Student: The target is an archaeal DNA repair protein, with this sequence: MKLKTLEMSFKSTKEFKENILCTRGFFATKFNEYVQLHNHNTDKFVYGYPTIQYKVVGKRPLILGINEGIDVLKEIFDDFDSVRLGETEYEIIQRSMTIKNQEFGLSDKIYFYEFLTPWLPLNQENHEKFMQLKTLEEQKEMLRRILTGNLLSMSKGLGYTVPDRIKCDLDVRVTNSEYKDVNFLSFYGGFMANFCIPDYMGIGKSTAMGRGTVRKIRVYRDN

The starting design is a 65-residue minibinder: MEVSYSATPELARRALREDDDFRAAFVVTFAARRPEGLAGFLSRLSPEERREILEAAGRVLRRNR

Co-folded model of the target and the binder:
Amino acid sequence: MKLKTLEMSFKSTKEFKENILCTRGFFATKFNEYVQLHNHNTDKFVYGYPTIQYKVVGKRPLILGINEGIDVLKEIFDDFDSVRLGETEYEIIQRSMTIKNQEFGLSDKIYFYEFLTPWLPLNQENHEKFMQLKTLEEQKEMLRRILTGNLLSMSKGLGYTVPDRIKCDLDVRVTNSEYKDVNFLSFYGGFMANFCIPDYMGIGKSTAMGRGTVRKIRVYRDN
Amino acid sequence: MEVSYSATPELARRALREDDDFRAAFVVTFAARRPEGLAGFLSRLSPEERREILEAAGRVLRRNR
Repeated sequence: MKLKTLEMSFKSTKEFKENILCTRGFFATKFNEYVQLHNHNTDKFVYGYPTIQYKVVGKRPLILGINEGIDVLKEIFDDFDSVRLGETEYEIIQRSMTIKNQEFGLSDKIYFYEFLTPWLPLNQENHEKFMQLKTLEEQKEMLRRILTGNLLSMSKGLGYTVPDRIKCDLDVRVTNSEYKDVNFLSFYGGFMANFCIPDYMGIGKSTAMGRGTVRKIRVYRDN
Repeated sequence: MEVSYSATPELARRALREDDDFRAAFVVTFAARRPEGLAGFLSRLSPEERREILEAAGRVLRRNR
């Protein structure tokens, strides 16, 4: 399937230091008429996969738009001269909009991905099941099945029917996320799959807030 | 507390036993990203296992060119 995306990024005279929450806070507040910018899907069935996702790439805020999110970003693109992230005001000296039309879905090629931000595969029920498993092998197999489910759920939300079996495996480590939010585990590392995902899309929980963001790994230098 | 669900010599041996080239490519690719590197990982395998895992991974990686 071809998937159209928009990447909105901006440059200031100062280096951006704030996290994704600050970026969402600014845009959701300034442009509060657009529900897509709030990243709050009120579990409305109609939205499926988040069409606006907040990222940080190369120390710059990046807002990814997909489907109707593209039109929202186009609408607001010229409607701000500065961004307030936390307590810091950043004057925008350059802003960019990159529109891409990329492959998405099952592929004859094998792709290797890294998580740029921690992956949140476990809801409360699955967290309890995961903690009851007795071996690392069983835990890995559960995570592999959830990864497959995340790709299927993303596909469904994008209106793509996966035509054959997804093959995947993963190399992840637990990140301790219990310090701020009790009973939630996150994972970092990477995975492989016969499935093409455009860079900076998220899988798992909280993708609109930049969790589970993936990028393709180069297996060799292409110089 | 850090638990790793990653490429191990055990996983490499399983990939060879099951003739699973996809898993072999996974193991080689992610082992190379560990601090010990691909050479360090391969040193934990027998010479025959090294040759076999690299051949299996190569079949997948060549298809991706």

Where is the site?

Tutor: It spans target strands, including the stretch from Cys168 to Val174, and neighboring helical and loop residues. Every structure here is modeled, and every outcome is a prediction from scoring that model, not a measurement.

Student: What does the first change, Y5Q, do?

Tutor: It ranks about the same and is not kept. In the binder's strand, Tyr5 sits among target residues including Phe130, Leu136 and Leu143, and pairs its backbone with Val172. Gln5 only grazes target Asp171. However, binder Met1 and Val3 gain contacts, which may compensate.

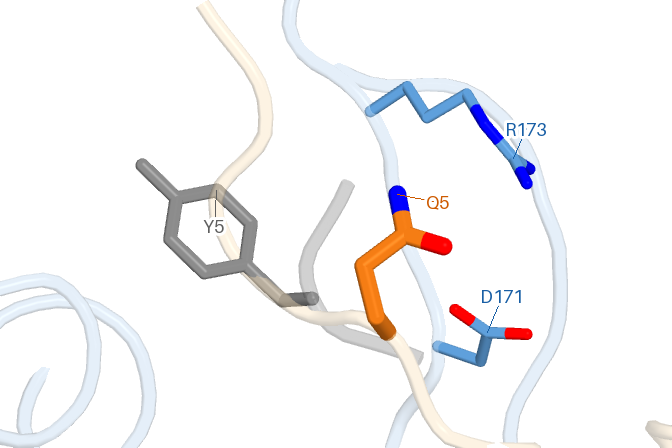
Y5Q near target Asp171 and Arg173, with the old binder overlaid on the new pose, the old side chain gray, the new one orange and target residues blue. Here and below, any dashes link polar atoms that lie close in one sampled model; the text goes by what most predictions agree on, which may be fewer bonds.

Student: What about A7P, in the following loop?

Tutor: It ranks far better and becomes the parent sequence, the design that further changes build on. Ala7 only brushes target Asp171, whereas Pro7 rests against it, and binder Ala25 gains target Met192. Closer contact between loop and target may explain the gain.

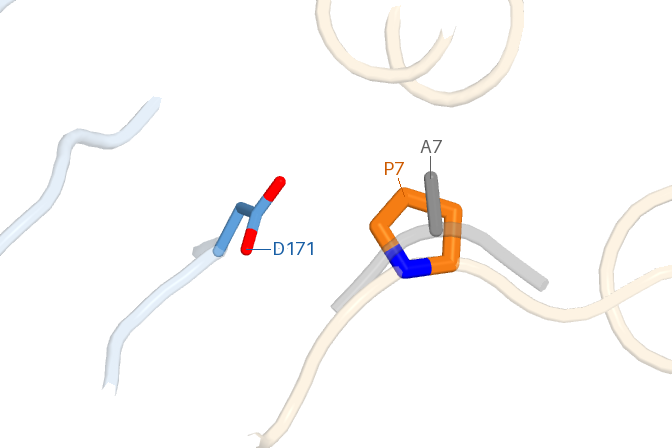
A7P beside target Asp171.

Student: And Y5E?

Tutor: It comes out far behind in the prediction and is dropped. Tyr5 contacts target Leu136 and Leu143 and hydrogen-bonds to Gln139, while the variant cannot be placed reliably. A negative charge is plausibly costly in that largely nonpolar pocket.

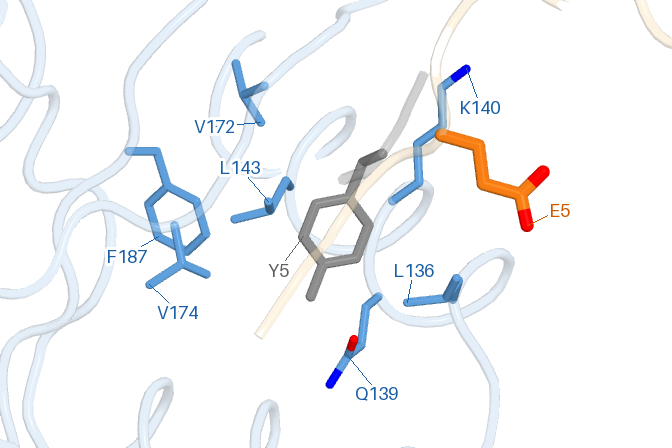
Y5E with target Leu136, Gln139, Lys140, Leu143 and Val172.

Student: How do S6G and R23Y fare together?

Tutor: The pair is superior by the score, and both enter the parent sequence. In the loop, Gly6 gives up serine's hydrogen bond to target Asp171. In helix 2, Tyr23 lies against target Asp169, replacing arginine's salt bridge. Binder Tyr5 and Leu61 gain contacts, but this step cannot assign credit to either change.

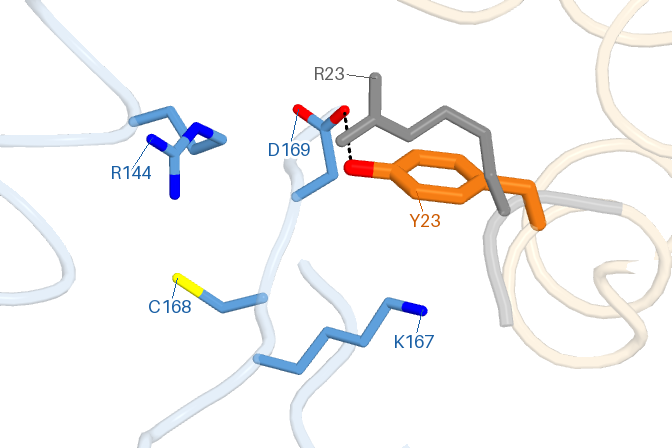
R23Y among target Arg144, Lys167, Cys168 and Asp169.

Student: What happens with P7T?

Tutor: The prediction is about level, so Pro7 stays. Thr7 replaces proline's packing against target Asp171 with a backbone hydrogen bond to it. Either way of engaging that residue seems to serve.

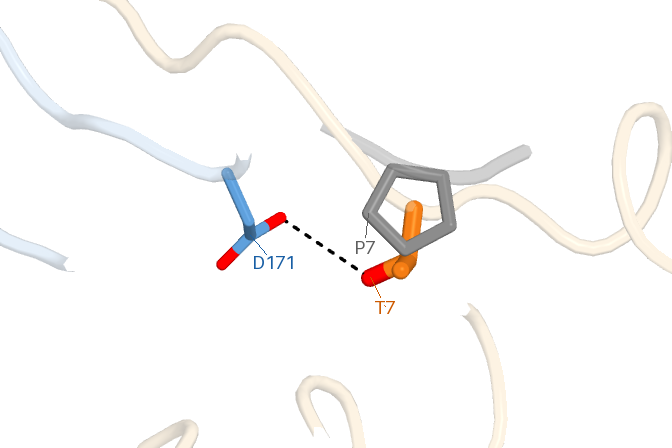
P7T next to target Asp171.

Student: And Y5I?

Tutor: It is expected to reduce affinity sharply, so Tyr5 remains. Ile5 keeps the backbone bond to target Val172 and contact with Lys140, but loses the rest of the pocket, including the Gln139 hydrogen bond. Being nonpolar appears insufficient; the shorter, branched side chain probably lacks the ring's reach.

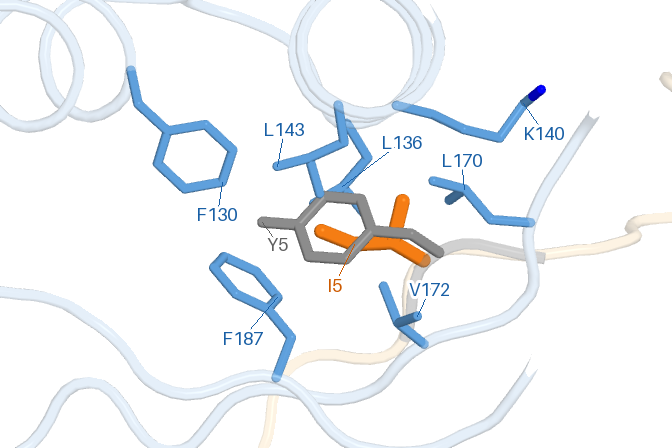
Y5I with target Phe130, Leu136, Lys140, Leu143, Val172 and Phe187.

Student: What does R33V do in helix 2?

Tutor: It ranks worse and is set aside. Arg33 forms a salt bridge with target Glu114 and touches Ile217, while Val33 makes no lasting contact. Losing length, charge or both is the likely cost.

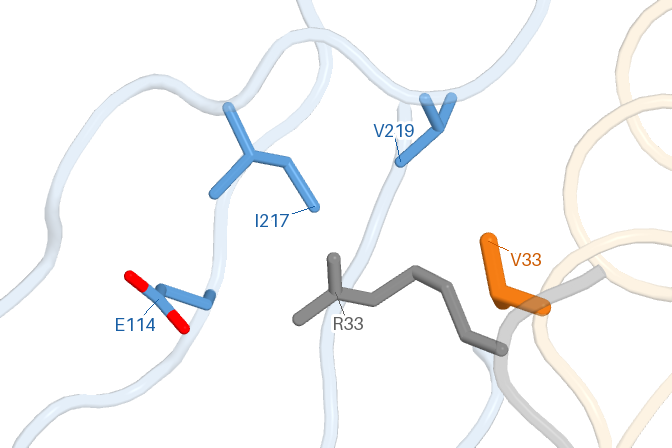
R33V near target Glu114, Ile217 and Val219.

Student: How about N64V with R65I, at the binder's C-terminus?

Tutor: Together they are computed to be unfavorable, and neither is kept. Asn64 touches target Lys109 and hydrogen-bonds to the backbone of Ile110; Val64 does neither. Ile65 reaches target Tyr220 and Arg221, where Arg65 had no stable partner. The lost hydrogen bond may outweigh that gain, though the changes are not separated.

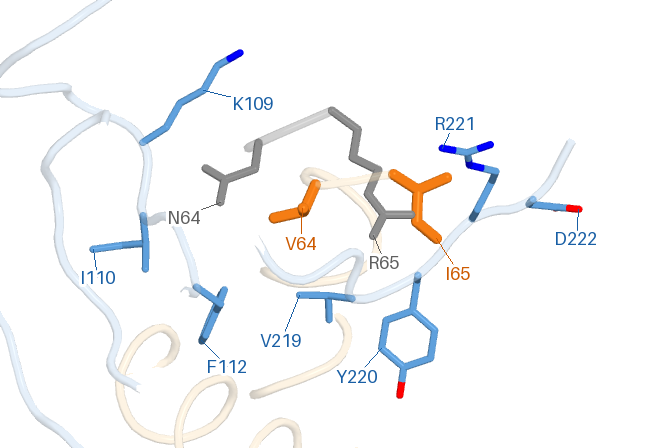
N64V and R65I with target Lys109, Ile110, Tyr220 and Arg221.

Student: F22Y adds a hydroxyl in helix 2. What follows?

Tutor: The variant is inferior by the score, so Phe22 stays. Phenylalanine nestles against target Ile110, Lys167, Cys168 and Met192, whereas Tyr22 retains only Ile110. The polar hydroxyl may fit poorly there and displace the ring.

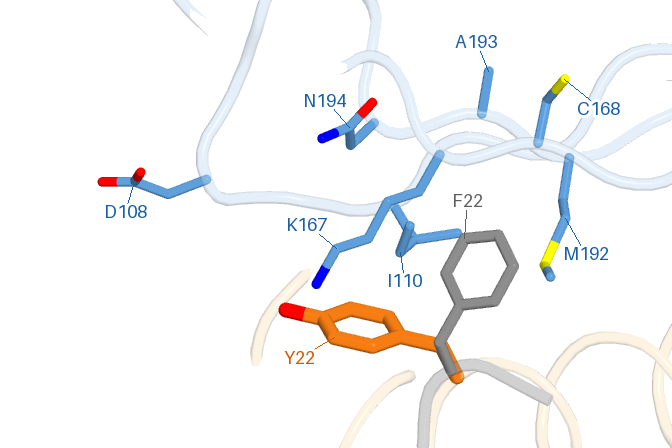
F22Y among target Ile110, Lys167, Cys168 and Met192.

Student: And T29S, further along that helix?

Tutor: It comes out ahead in the prediction and joins the parent sequence. Ser29 keeps threonine's contact with target Phe112 and adds Val219. Binder Arg33 also shifts from target Ile217 to Val219. Removing a methyl group may let the helix settle differently.

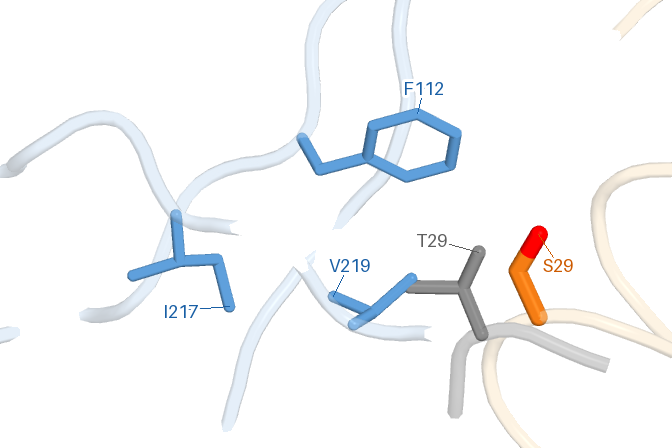
T29S beside target Phe112, Ile217 and Val219.

Student: What about Y23R, which restores the starting residue?

Tutor: It is expected to enhance affinity and is carried forward. Tyr23 simply leans on target Asp169. Arg23 adds a salt bridge to it and a hydrogen bond to the backbone of target Cys168, which apparently outweigh the like charge of nearby target Arg144. This hints that S6G drove the earlier paired gain, although the surrounding sequence now differs.

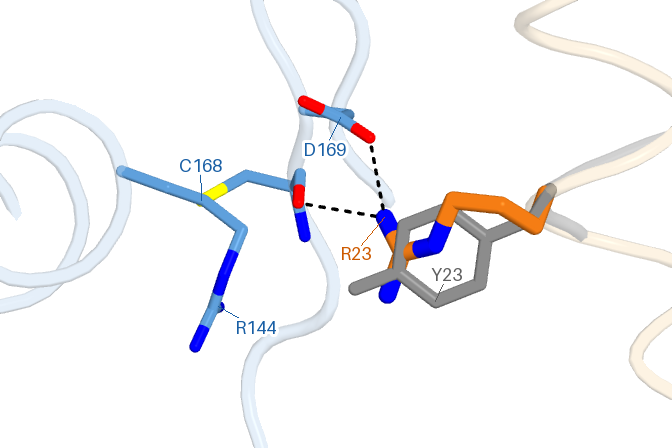
Y23R with target Arg144, Cys168 and Asp169.

Student: How do F26R and R33Q do together?

Tutor: They rank far worse and are discarded. In helix 2, Phe26 covers target Lys140, Met192 and Asp169 through Asp171, while Arg33 touches Val219. The variant has no dependable modeled position. Putting a charge in place of that well-packed ring is a plausible cause, but R33Q may contribute.

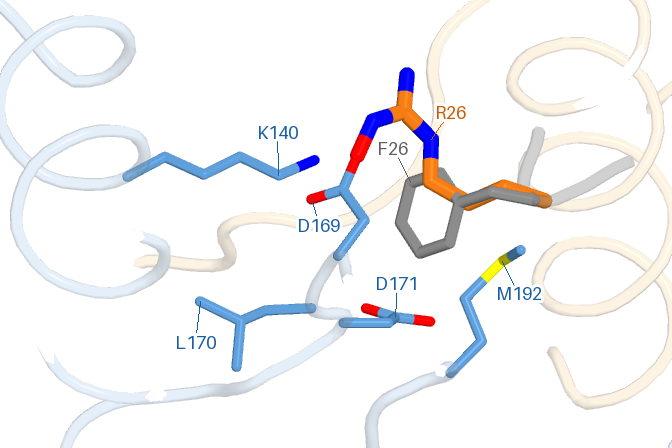
F26R with target Lys140, Asp169, Leu170, Asp171 and Met192.

Student: And V3Y with Y5F, in the strand?

Tutor: The score is essentially unchanged, and the parent sequence stands. Tyr3 keeps valine's backbone bond to target Val174 and adds packing there. Phe5 loses the hydrogen bond to target Gln139 but fills nearly the same pocket. The hydroxyl may be dispensable, or Tyr3 may offset its loss.

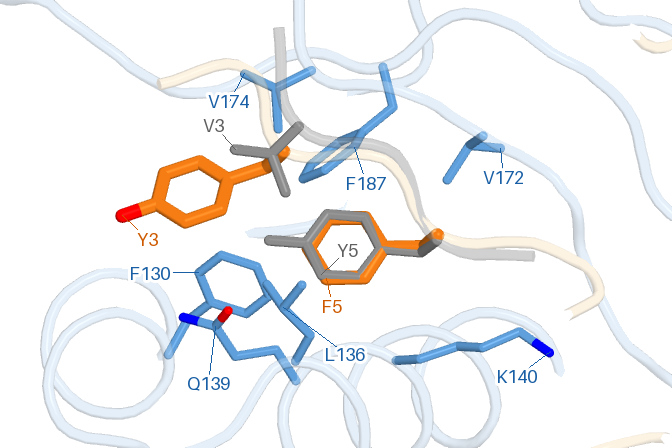
V3Y and Y5F near target Phe130, Leu136, Gln139, Val172 and Val174.

Student: What does F22N do?

Tutor: It is computed to be strongly unfavorable and is rejected. No trustworthy placement emerges for the variant. Small, polar asparagine probably cannot replace the ring against target Ile110 and Met192. Together with F22Y, this suggests a preference for a wholly nonpolar ring.

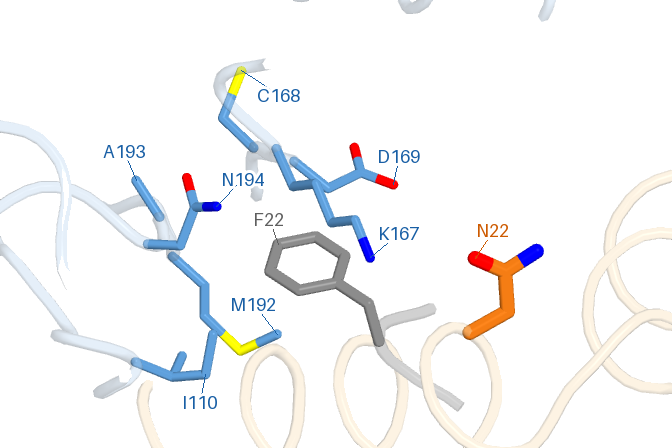
F22N overlaid on the earlier design's pose, with target Ile110, Lys167, Cys168 and Met192.

Student: And Y5F with P7S?

Tutor: That pair comes out behind in the prediction, so neither is adopted. Phe5 again occupies the pocket without the bond to target Gln139, and Ser7 only skims Asp171, where proline sat closely. Binder Glu2 and Arg23 also lose hydrogen bonds. Looser loop contact would echo Ala7, but neither change is isolated.

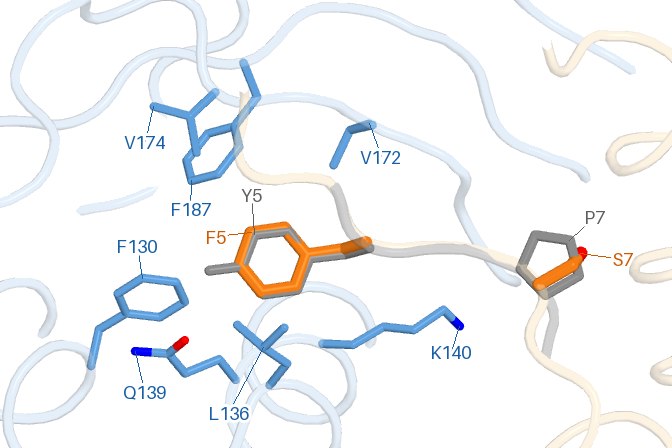
Y5F and P7S, with target Phe130, Leu136, Gln139 and Val172.

Student: Which design is best overall?

Tutor: The one carrying S6G, A7P and T29S, with Arg23 restored. It ranks far better than the start, and its interface is predicted with confidence. Its sequence is: MEVSYGPTPELARRALREDDDFRAAFVVSFAARRPEGLAGFLSRLSPEERREILEAAGRVLRRNR

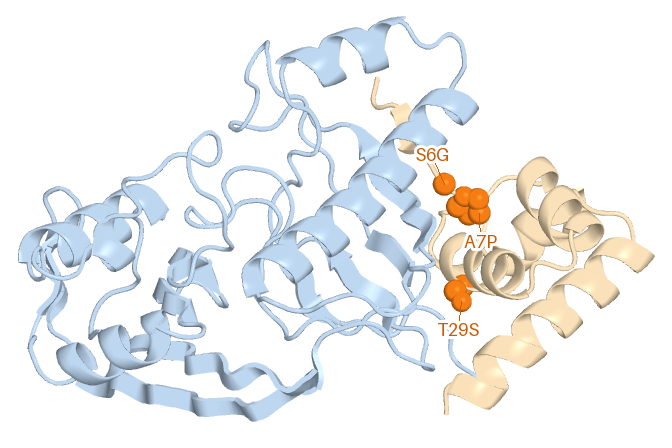
The whole final complex, with the target pale blue, the binder pale orange and side chains that differ from the start as orange spheres.

Student: So what does this target want from a binder?

Tutor: The predictions favor a binder strand that pairs with target Val172 and Val174, with aromatic Tyr5 filling the adjacent pocket. Glutamine is tolerated there in the starting design, with rearranged contacts. In the loop, they favor proline or threonine at position 7 against target Asp171.

On helix 2, the nonpolar rings of Phe22, Phe26 and Phe30 carry the modeled interface around target Met192, though Phe30 is never varied. Around them, the predictions favor Arg23 facing target Asp169, a small serine at 29 and arginine over valine at 33. Near the binder's end, Asn64 supplies a hydrogen bond to the target backbone.

They argue against glutamate or isoleucine at binder position 5, polar groups at 22, and the pairs F26R with R33Q, N64V with R65I, and Y5F with P7S.